A methionine in a loop of the target, a SAM-dependent methyltransferase from Streptomyces buecherae, offers a flexible nonpolar side chain at a site that also includes aromatic rings, charged groups and exposed backbone. The design set against it is a three-helix minibinder of 74 residues. All structures and binding outcomes here are computed rather than measured, and they may be mistaken.

Target sequence: MADQVAVRTAALDTALLEAAATGRTQVVPLACGMDARAYRLDWPAGTRVFQVDFEAVLDFRTRALRAAGASPRCEVVDVATDLREDWGAAFRAAGFDPTARTAWLAEGLVYGLPSVAADGLLDAISALSAPGSTLALDHGEDGELSRAARTAVSPDFTDLWRGGPRTDLDVWFRRGGWAPLIRDIGLVAVEYGRPTPKAFDPRRAGTGRRGWLIQAMRQPLPAGDVPQGLAGASAP

Starting binder sequence: MKDFIKKLFKFAKEFLKELLKNKELNFYEFLSAVNFYRNYSDILDKKDKEEFEDLLDKGYDFLKKNDLLFYYDN

The predicted pose of the binder on its target:
């Protein structure tokens, strides 16, 4: 199975399964698309996977999985919502329990969001996350998307694919109350005994960009009722 | 597992084609297709990879032409 999926995917699979095995019975792949993890991974007993996307995507996904003869390997809960909106109510209505530890996944998502939207997403995840919840995501250059995005644009390559947070990733997570572990995809590939993906090989394309895999843990809130600082509220 | 994922590729391809034909593809649907390809494309033979990549290129061109690449406003 691992040899049939990209290194990024295999590493995120491991992160989710380990999180689920150690007390996170709610798993949330945000903007899940055609993600098949609920149907292909061996989840611990009691795991619920909340599949989150627009209604049209979830409807198509359901038809595709049914036609493929797939059966889920865990309880699956579909949450049809727009992640740019206030989606916490939709989650609670679907039976999500914010007091239970959650394993969040944001695969292929954050780098495509404006910075205000990325901040809002982390805020929403944080508000729904009990301490000890985890967040796994990838960030940085997507080889196919980045290549396509650069075809008609100026030589300043770093601005084209820098959707997502405007601050350093470590700062962004810690300001949101998360303790991150940020890893270079090339190092992860070595751990899996695989070559560095071409999109993240510094010797290719002259991009100089790195791919990042992140696992972060939700920290306890500080004692007392000290307000956190203001987050940005406006789109650019 | 291979057969299951190959069937999903077939449906994802048809979904993306229909969205493009109807001029309804949005950035999130495109990202979903890109991510699905990135996750599982090693299961595909060369012909099927090239076919899906061509479709992704068409999706990108559509989004760029219509100024839909990075953000959605109402």
């Amino acid at each position: 199975m691992a040899d049939q999926v990209a290194v990024r995917t295999a590493a995120l699979d491991t992160a989710l399964l380990e999180a689920a095995a150690t007390g996170r019975t709610q798993v949330v792949p945000l903007a899940c698309g055609m993600d098949a993890r609920a149907y292909r991974l061996d989840w611990p007993a009691g795991t619920r996977v909340f599949q989150v996307d627009f209604e049209a995507v979830l409807d198509f996904r359901t038809r595709a999985l049914r036609a493929a003869g797939a059966s889920p390997r865990c309880e699956v809960v579909d949450v049809a919502t727009d992640l740019r909106e206030d989606w916490g109510a939709a989650f609670r209505a679907a039976g999500f329990d914010p007091t239970a530890r959650t394993a969040w996944l944001a695969e292929g998502l954050v780098y495509g969001l404006p910075s205000v939207a990325a901040d809002g997403l982390l805020d929403a995840i944080s508000a729904l996350s009990a301490p000890g919840s985890t967040l796994a995501l990838d960030h940085g250059e997507d080889g196919e998307l980045s290549r396509a995005a650069r075809t008609a644009v100026s030589p300043d390559f770093t601005d084209l694919w820098r959707g997502g947070p405007r601050t350093d990733l470590d700062v962004w997570f810690r300001r949101g109350g998360w303790a991150p572990l940020i890893r270079d995809i090339g190092l992860v590939a070595v751990e899996y005994g695989r070559p560095t993906p071409k999109a993240f090989d510094p010797r290719r394309a002259g991009t100089g960009r790195r791919g990042w895999l992140i696992q972060a843990m939700r920290q306890p809130l500080p004692a007392g009722d000290v307000p956190q600082g203001l987050a940005g509220a406006s789109a650019p | 597992m291979k057969d299951f994922i190959k069937k999903l590729f077939k449906f994802a391809k048809e979904f993306l084609k229909e969205l493009l034909k109807n001029k309804e593809l949005n950035f999130y649907e495109f990202l979903s297709a890109v991510n699905f390809y990135r996750n599982y494309s090693d299961i595909l033979d060369k012909k099927d990879k090239e076919e899906f990549e061509d479709l992704l290129d068409k999706g990108y061109d559509f989004l760029k032409k219509n100024d839909l690449l990075f953000y959605y406003d109402n």

At the outset, that methionine, target Met34, meets binder Leu8 and Phe36. Binder helix 1 lies along target Phe60, Ala64 and Leu65, while helix 2 reaches the polar region around target Arg8 and Glu107. Each step mutates the baseline, the best design so far, and is compared with it.

## Step 1: Helices 2 and 3

Due to Phe27Arg + Phe36Gln + Asp42Ser + Glu53Gln, the predicted interaction is undermined. In binder helix 2, Arg27 hydrogen bonds to the backbone of target Gly112, where phenylalanine rested. Gln36 still meets target Met34, and Ser42 gives up a marginal contact. In helix 3, Gln53 gains a hydrogen bond to the backbone of target Val153.

Binder Leu8, however, loses target Met34 and Ala64, and binder Tyr28 loses target Phe54. The new polar bonds may not repay the lost nonpolar packing. The baseline stays.

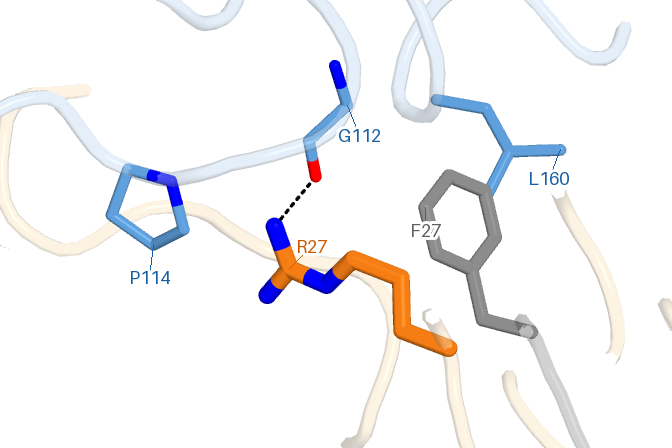
Phe27Arg is shown with the old side chain in gray, the new one in orange, and target Gly112, Pro114 and Leu160 in blue. Throughout, dashed lines are the polar contacts of just the one model drawn; a bond that most other predictions lack is treated as absent in the text.

## Step 2: Positions 12, 39, 40 and 70

The Ala12Phe + Asn39Gly + Tyr40Gln + Phe70Leu variant is predicted to bind the target far worse. It cannot be placed reliably, so only the old contacts offer clues. In helix 2, Asn39 hydrogen bonds to target Arg8, Thr9 and Glu107, and binder Tyr40 lies against target Val5 and Arg40, bonding to the latter. Binder Ala12 and Phe70 only graze the surface. Removing the Asn39 amide is a plausible cause, though not an isolated one. Nothing is kept.

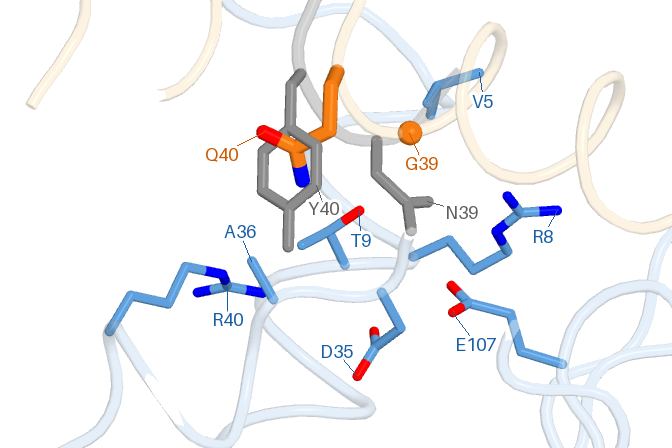
Asn39Gly + Tyr40Gln is shown with target Val5, Arg8, Thr9, Arg40 and Glu107.

## Step 3: Helix 1 and the tail

Benchmarked against the baseline, Lys7Val + Tyr72Glu ranks about equally for predicted binding. Valine in helix 1 touches target Ala68 as lysine did, suggesting that this contact needs no charge. In the binder's tail, Tyr72 had no stable partner, and Glu72 only brushes target Pro114 and Arg166. The baseline is unchanged.

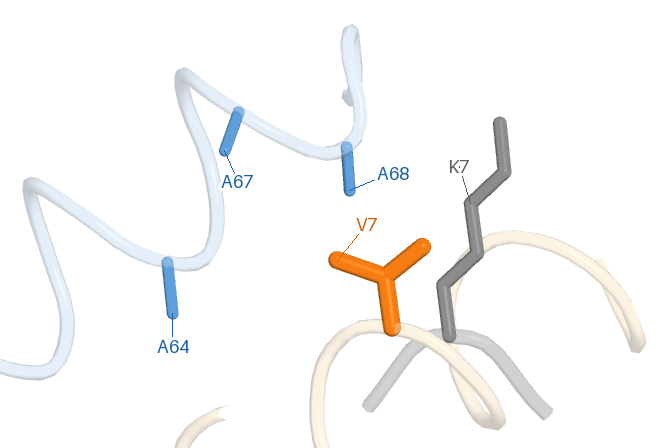
Lys7Val is shown beside target Ala64, Ala67 and Ala68.

## Step 4: Along helix 2

Tyr28His + Glu29Lys + Ser32Tyr + Asn35Tyr is expected to weaken binding greatly, and no dependable complex emerges. In the baseline, binder Tyr28 sits among target Phe54, Arg84, Leu109 and Leu113, and binder Glu29 meets target Val57. Binder Ser32 skims target Ala31 and Gly33, while binder Asn35 bonds to the backbone of target Glu107 and Gly108. Two new tyrosines may be too bulky so near the target's main chain. The set is discarded.

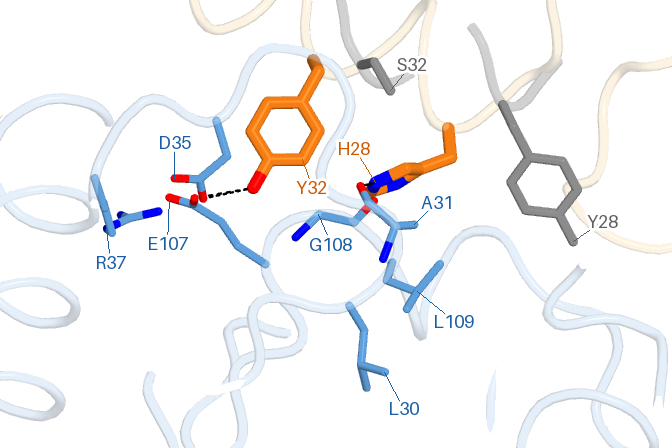
Tyr28His + Ser32Tyr is shown with target Ala31, Glu107, Gly108 and Leu109.

## Step 5: Positions 4, 60 and 74

For the modelled complex, Phe4Met + Tyr60His + Asn74Gln is an affinity-neutral change. In helix 1, Met4 keeps the ring's contacts with target Tyr39 and Ala70 but not those with Ala36, Leu65 and Ala68. In helix 3, where Tyr60 had no lasting contact, His60 meets target Phe157 and hydrogen bonds to Asp159. Binder residue 74 stays free. A gain and a loss may cancel here, and the baseline stands.

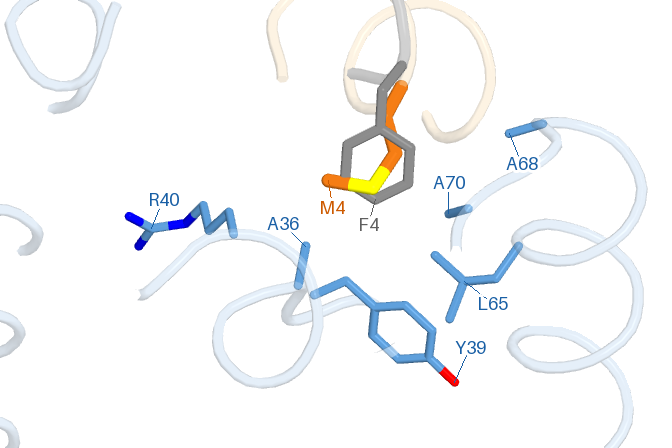
Phe4Met is shown among target Ala36, Tyr39, Leu65, Ala68 and Ala70.

## Step 6: Positions 39 and 40

The computed affinity of Asn39Glu + Tyr40Gln, set against the baseline, comes out far behind. The variant's position on the target is uncertain. Glutamate cannot donate the side-chain hydrogen bonds that asparagine can, and it would bring a negative charge near target Glu107. Glutamine removes the ring that covered target Val5 and Arg40. Since Tyr40Gln also occurs in step 2, either position could be responsible. Neither mutation is kept.

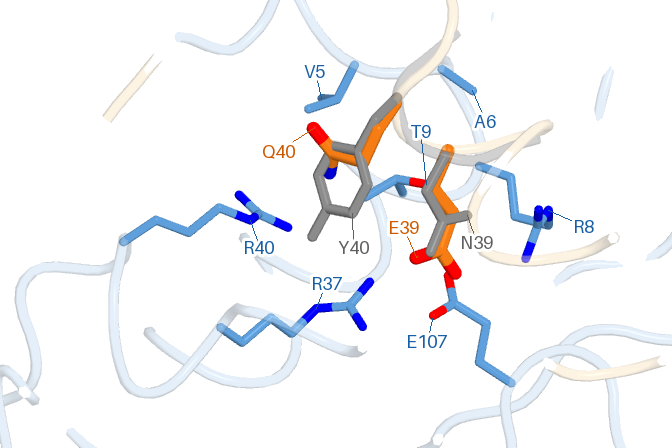
Asn39Glu + Tyr40Gln is laid onto the earlier design's pose, with target Val5, Arg8, Thr9, Arg40 and Glu107.

## Step 7: The termini and positions 4 and 35

Due to Met1Gln + Phe4Met + Asn35His + Asn74Gln, the modelled interaction is reinforced. Binder Gln1 keeps contact with target Met1 and Arg40 and adds a hydrogen bond to the Arg40 backbone. Binder Met4 again covers only target Tyr39 and Ala70. His35 retains the bond to the backbone of target Gly108 but not Glu107, and binder Gln74 grazes target Arg84.

The binder also shifts. Its Ser32 now meets target Gly33 and bonds to the backbone of target Met34, while its Phe27 leaves target Gly112. The new seating may explain the gain, but no single mutation can be credited. All four enter the baseline.

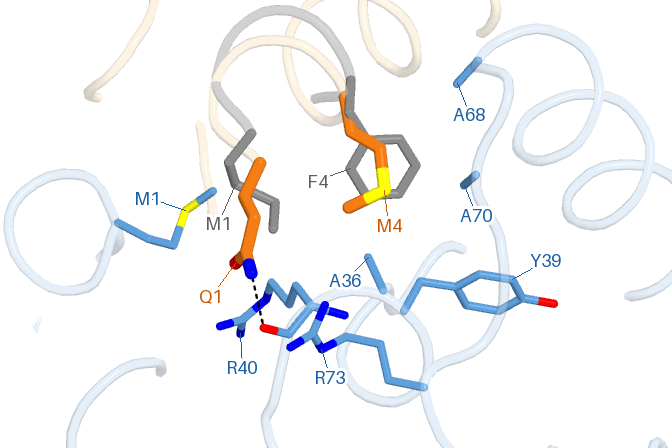
Phe4Met + Met1Gln is shown with target Met1, Tyr39, Arg40 and Ala70.

## Step 8: Two aromatics and an aspartate

The Phe36Tyr + Asp42Ser + Tyr60Phe variant is expected to bind far worse, and its placement is unresolved. In the shifted baseline, binder Tyr60 hydrogen bonds to target Asp159 and the Asp156 backbone, which a phenylalanine side chain cannot do. Phe36Tyr conversely adds a hydroxyl where the binder meets nonpolar target Met34. Either could be costly, whereas binder Asp42 has only faint contacts to lose. The baseline stays.

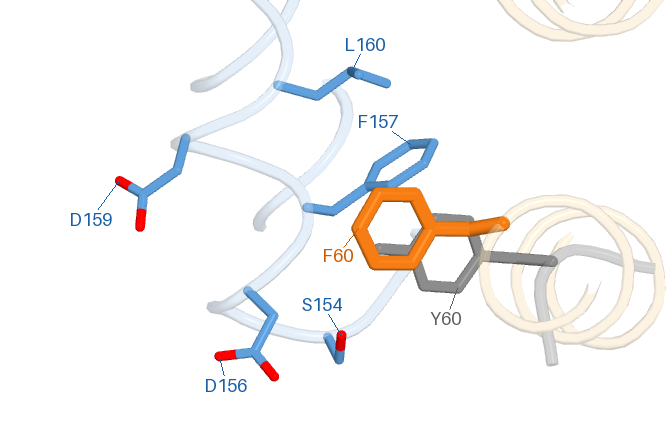
Tyr60Phe is shown with target Asp156, Phe157 and Asp159.

## Step 9: Position 39

Benchmarked against the baseline, Asn39Met ranks lower for predicted binding. The main-chain hydrogen bond with target Ala6 survives, and methionine leans on target Glu107, but the bonds to target Arg8, Thr9 and Glu107 disappear. This lone mutation suggests that the polar pocket prefers a compact amide able both to donate and to accept hydrogen bonds. Asparagine is retained.

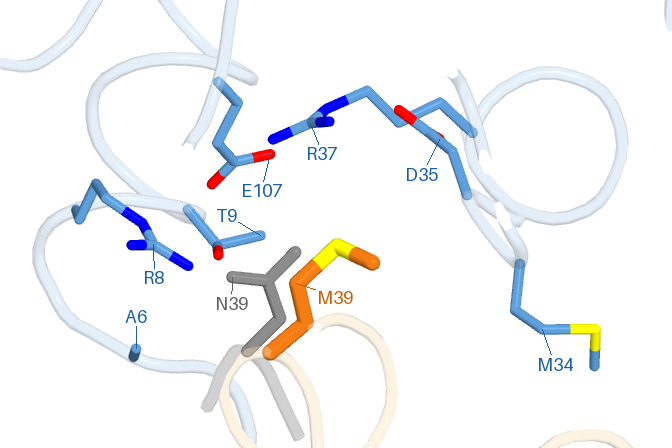
Asn39Met is shown with target Ala6, Arg8, Thr9 and Glu107.

## Step 10: Position 60

Tyr60His is expected to improve binding. Histidine gives up tyrosine's contacts with target Asp156, but stays against Phe157 and now both packs against and bonds to Asp159. A smaller polar ring may fit this acidic edge of the target more closely. The same mutation was part of a neutral set in step 5, so its benefit may depend on the accompanying mutations or the shifted pose. His60 joins the baseline.

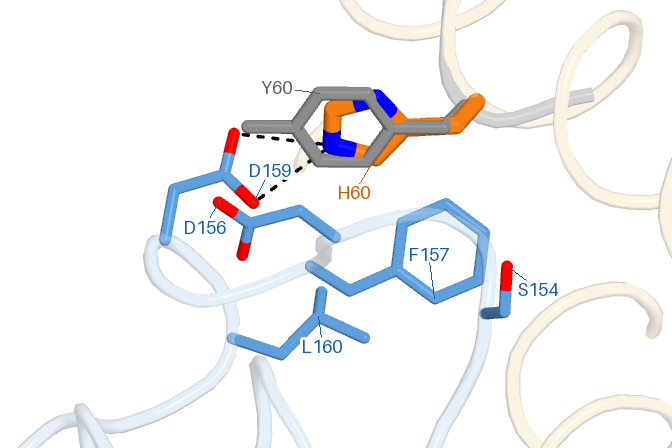
Tyr60His is shown with target Asp156, Phe157, Asp159 and Leu160.

## Step 11: Positions 12, 53, 69 and 73

In the computed complex, Ala12Gly + Glu53Asn + Leu69Asn + Asp73Thr is a strongly affinity-reducing change. Thr73 loses the tail's salt bridge to target Arg162. In helix 1, Gly12 loses a light touch on target Phe60, and binder Phe11 also leaves that ring. The missing charge pair and glycine's tendency to loosen helices may outweigh new packing, including Asn53 against target Ala152 and Asn69 against target Leu160. The set is dropped.

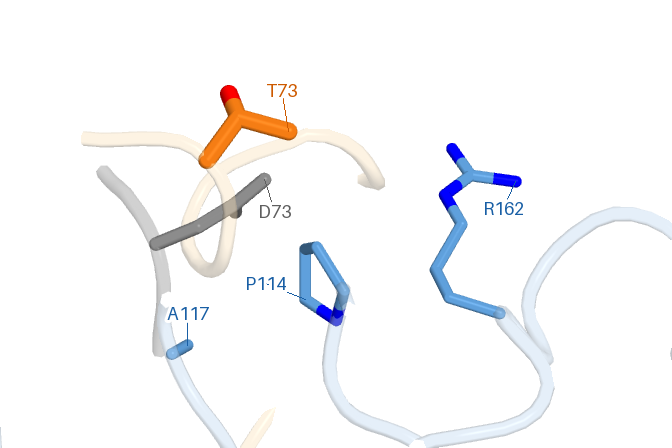
Asp73Thr is shown with target Pro114, Ala117 and Arg162.

## Step 12: Three charged residues

The predicted affinity of Asp3His + Glu29Ile + Arg38Gln comes out ahead of the baseline. In helix 2, Glu29 scarcely reached target Ala56 and Val57, whereas Ile29 settles against both and against target Phe60. Binder Arg38 bonded to target Tyr111 but stood near the like charge of target Arg8, to which Gln38 instead hydrogen bonds. Binder residue 3 has no stable contact in either form.

Better nonpolar packing and relief of repulsion are both plausible contributors, and this step cannot separate them. All three mutations are carried forward.

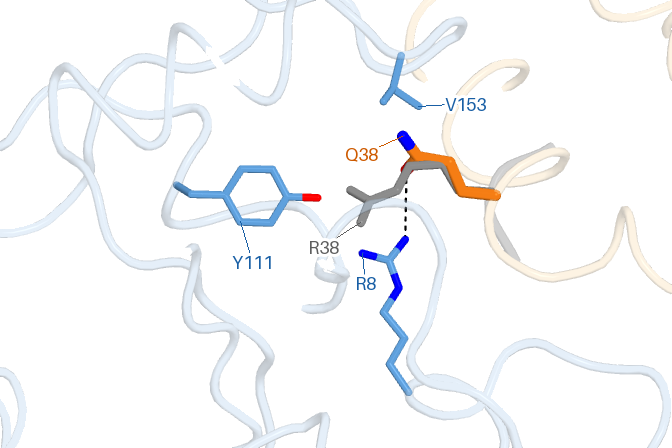
Arg38Gln is shown with target Arg8, Tyr111 and Val153.

## Step 13: Positions 11 and 71

With Phe11Glu + Tyr71Thr, the predicted interaction is essentially undisturbed. Glu11 keeps target Ala64 and Ala67 and adds Ala68, but loses Phe60 and Arg63. Other helix 1 residues appear to compensate: Leu16 meets target Phe60, while Phe15 contacts target Arg63 and binder Glu18 forms a salt bridge with it. Thr71 sheds only glancing contacts with target Arg84 and Gly112. The baseline is unchanged.

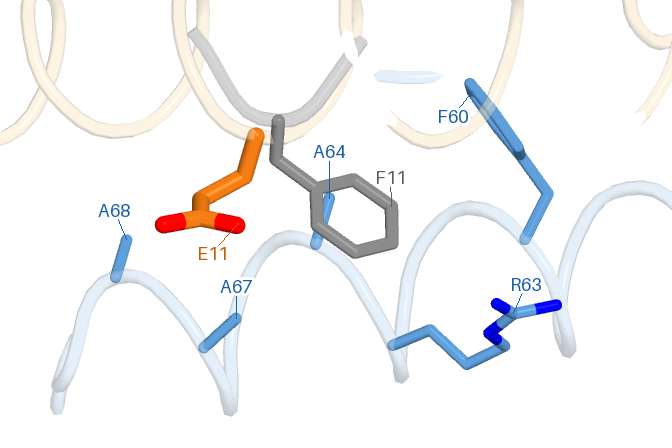
Phe11Glu is shown with target Phe60, Arg63, Ala64, Ala67 and Ala68.

## Step 14: Positions 8 and 71

The Leu8Met + Tyr71Thr variant probably binds the target better, according to the prediction. In helix 1, Met8 keeps leucine's contacts with target Met34, Ala64 and Leu65 and exchanges Ala68 for Ala36. Thr71 again has no stable partner, while binder Phe70 gains target Leu160. A flexible, unbranched side chain may suit the hollow beside target Met34, although neither mutation is tested alone. Both enter the baseline.

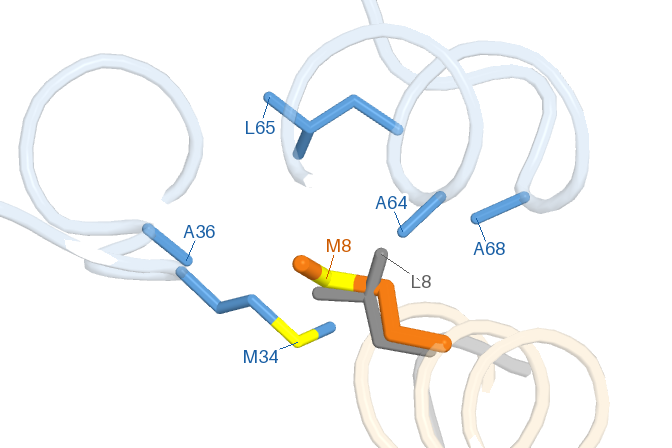
Leu8Met is shown with target Met34, Ala36, Ala64 and Leu65.

## Step 15: Positions 35, 43, 60 and 72

Benchmarked against the baseline, His35Asp + Ile43Val + His60Tyr + Tyr72Asp ranks far lower for predicted binding. Binder Asp35 gains a salt bridge to target Arg8, but loses the bond to the target Gly108 backbone and approaches negatively charged target Asp138. Val43 loses target Gln4, and Tyr60 reverses the mutation favored in step 10. Asp72 trades contacts with target Phe54 and Ala56 for a salt bridge to target Arg162.

The binder shifts, and its Met4 leaves target Tyr39 and Ala70. The new salt bridges apparently cannot offset these losses, and the set is rejected.

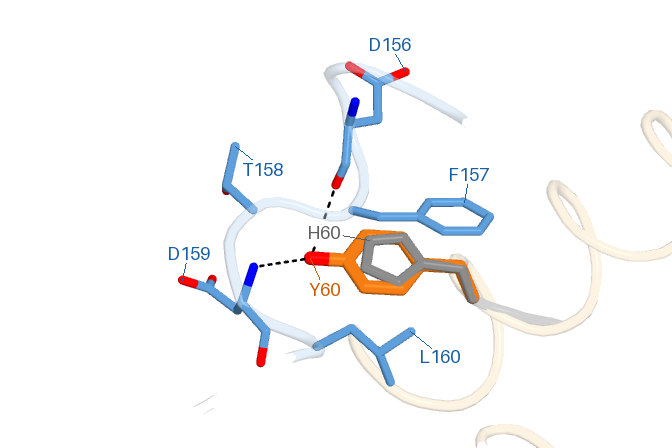
His60Tyr is shown with the old binder laid onto the new pose, beside target Asp156, Phe157, Asp159 and Leu160.

## The resulting design

The best design is that of step 14, which ranks far above the start for predicted binding. It carries Met1Gln + Asp3His + Phe4Met + Leu8Met + Glu29Ile + Asn35His + Arg38Gln + Tyr60His + Tyr71Thr + Asn74Gln.

Final binder sequence: QKHMIKKMFKFAKEFLKELLKNKELNFYIFLSAVHFYQNYSDILDKKDKEEFEDLLDKGHDFLKKNDLLFTYDQ

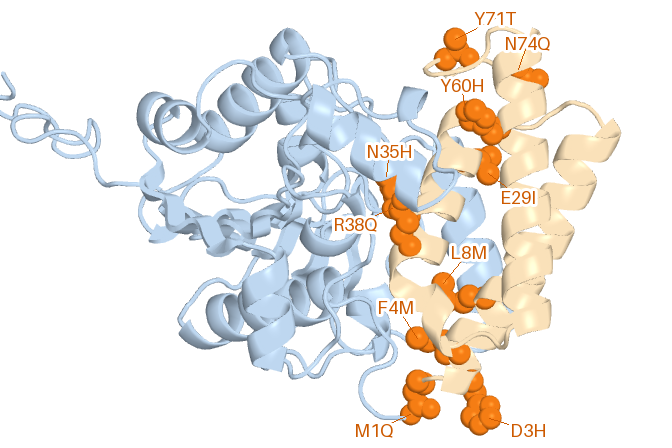
The whole final complex is shown with the target in pale blue, the binder in pale orange, and side chains that differ from the start as orange spheres.

## What the target wants

The predictions favor nonpolar cover over target Met34 and the surface from Ala56 to Ala70. Binder Met4, Met8, Phe11, Ala12, Phe15, Ile29 and Phe36 supply it, although position 11 appears to tolerate glutamate when its neighbors compensate.

In the polar region, they favor Asn39 on the binder for its bonds to target Arg8, Thr9 and Glu107. The best design flanks it with His35 at the target Gly108 backbone, an uncharged residue 38, and Tyr40 against target Arg40, though these choices rest on combined mutations. At target Phe157 and Asp159, binder position 60 does best with histidine, a compact hydrogen-bonding ring.

The clearest thing to avoid is removing the amide at binder position 39. With less certainty, the predictions also disfavor glutamine at 40, polar groups at 36, tyrosines at 32 and 35, aspartate at 35, phenylalanine at 60, glycine at 12 and loss of the aspartate at 73. Added hydrogen bonds or salt bridges do not ensure better predicted binding when existing packing is lost with them.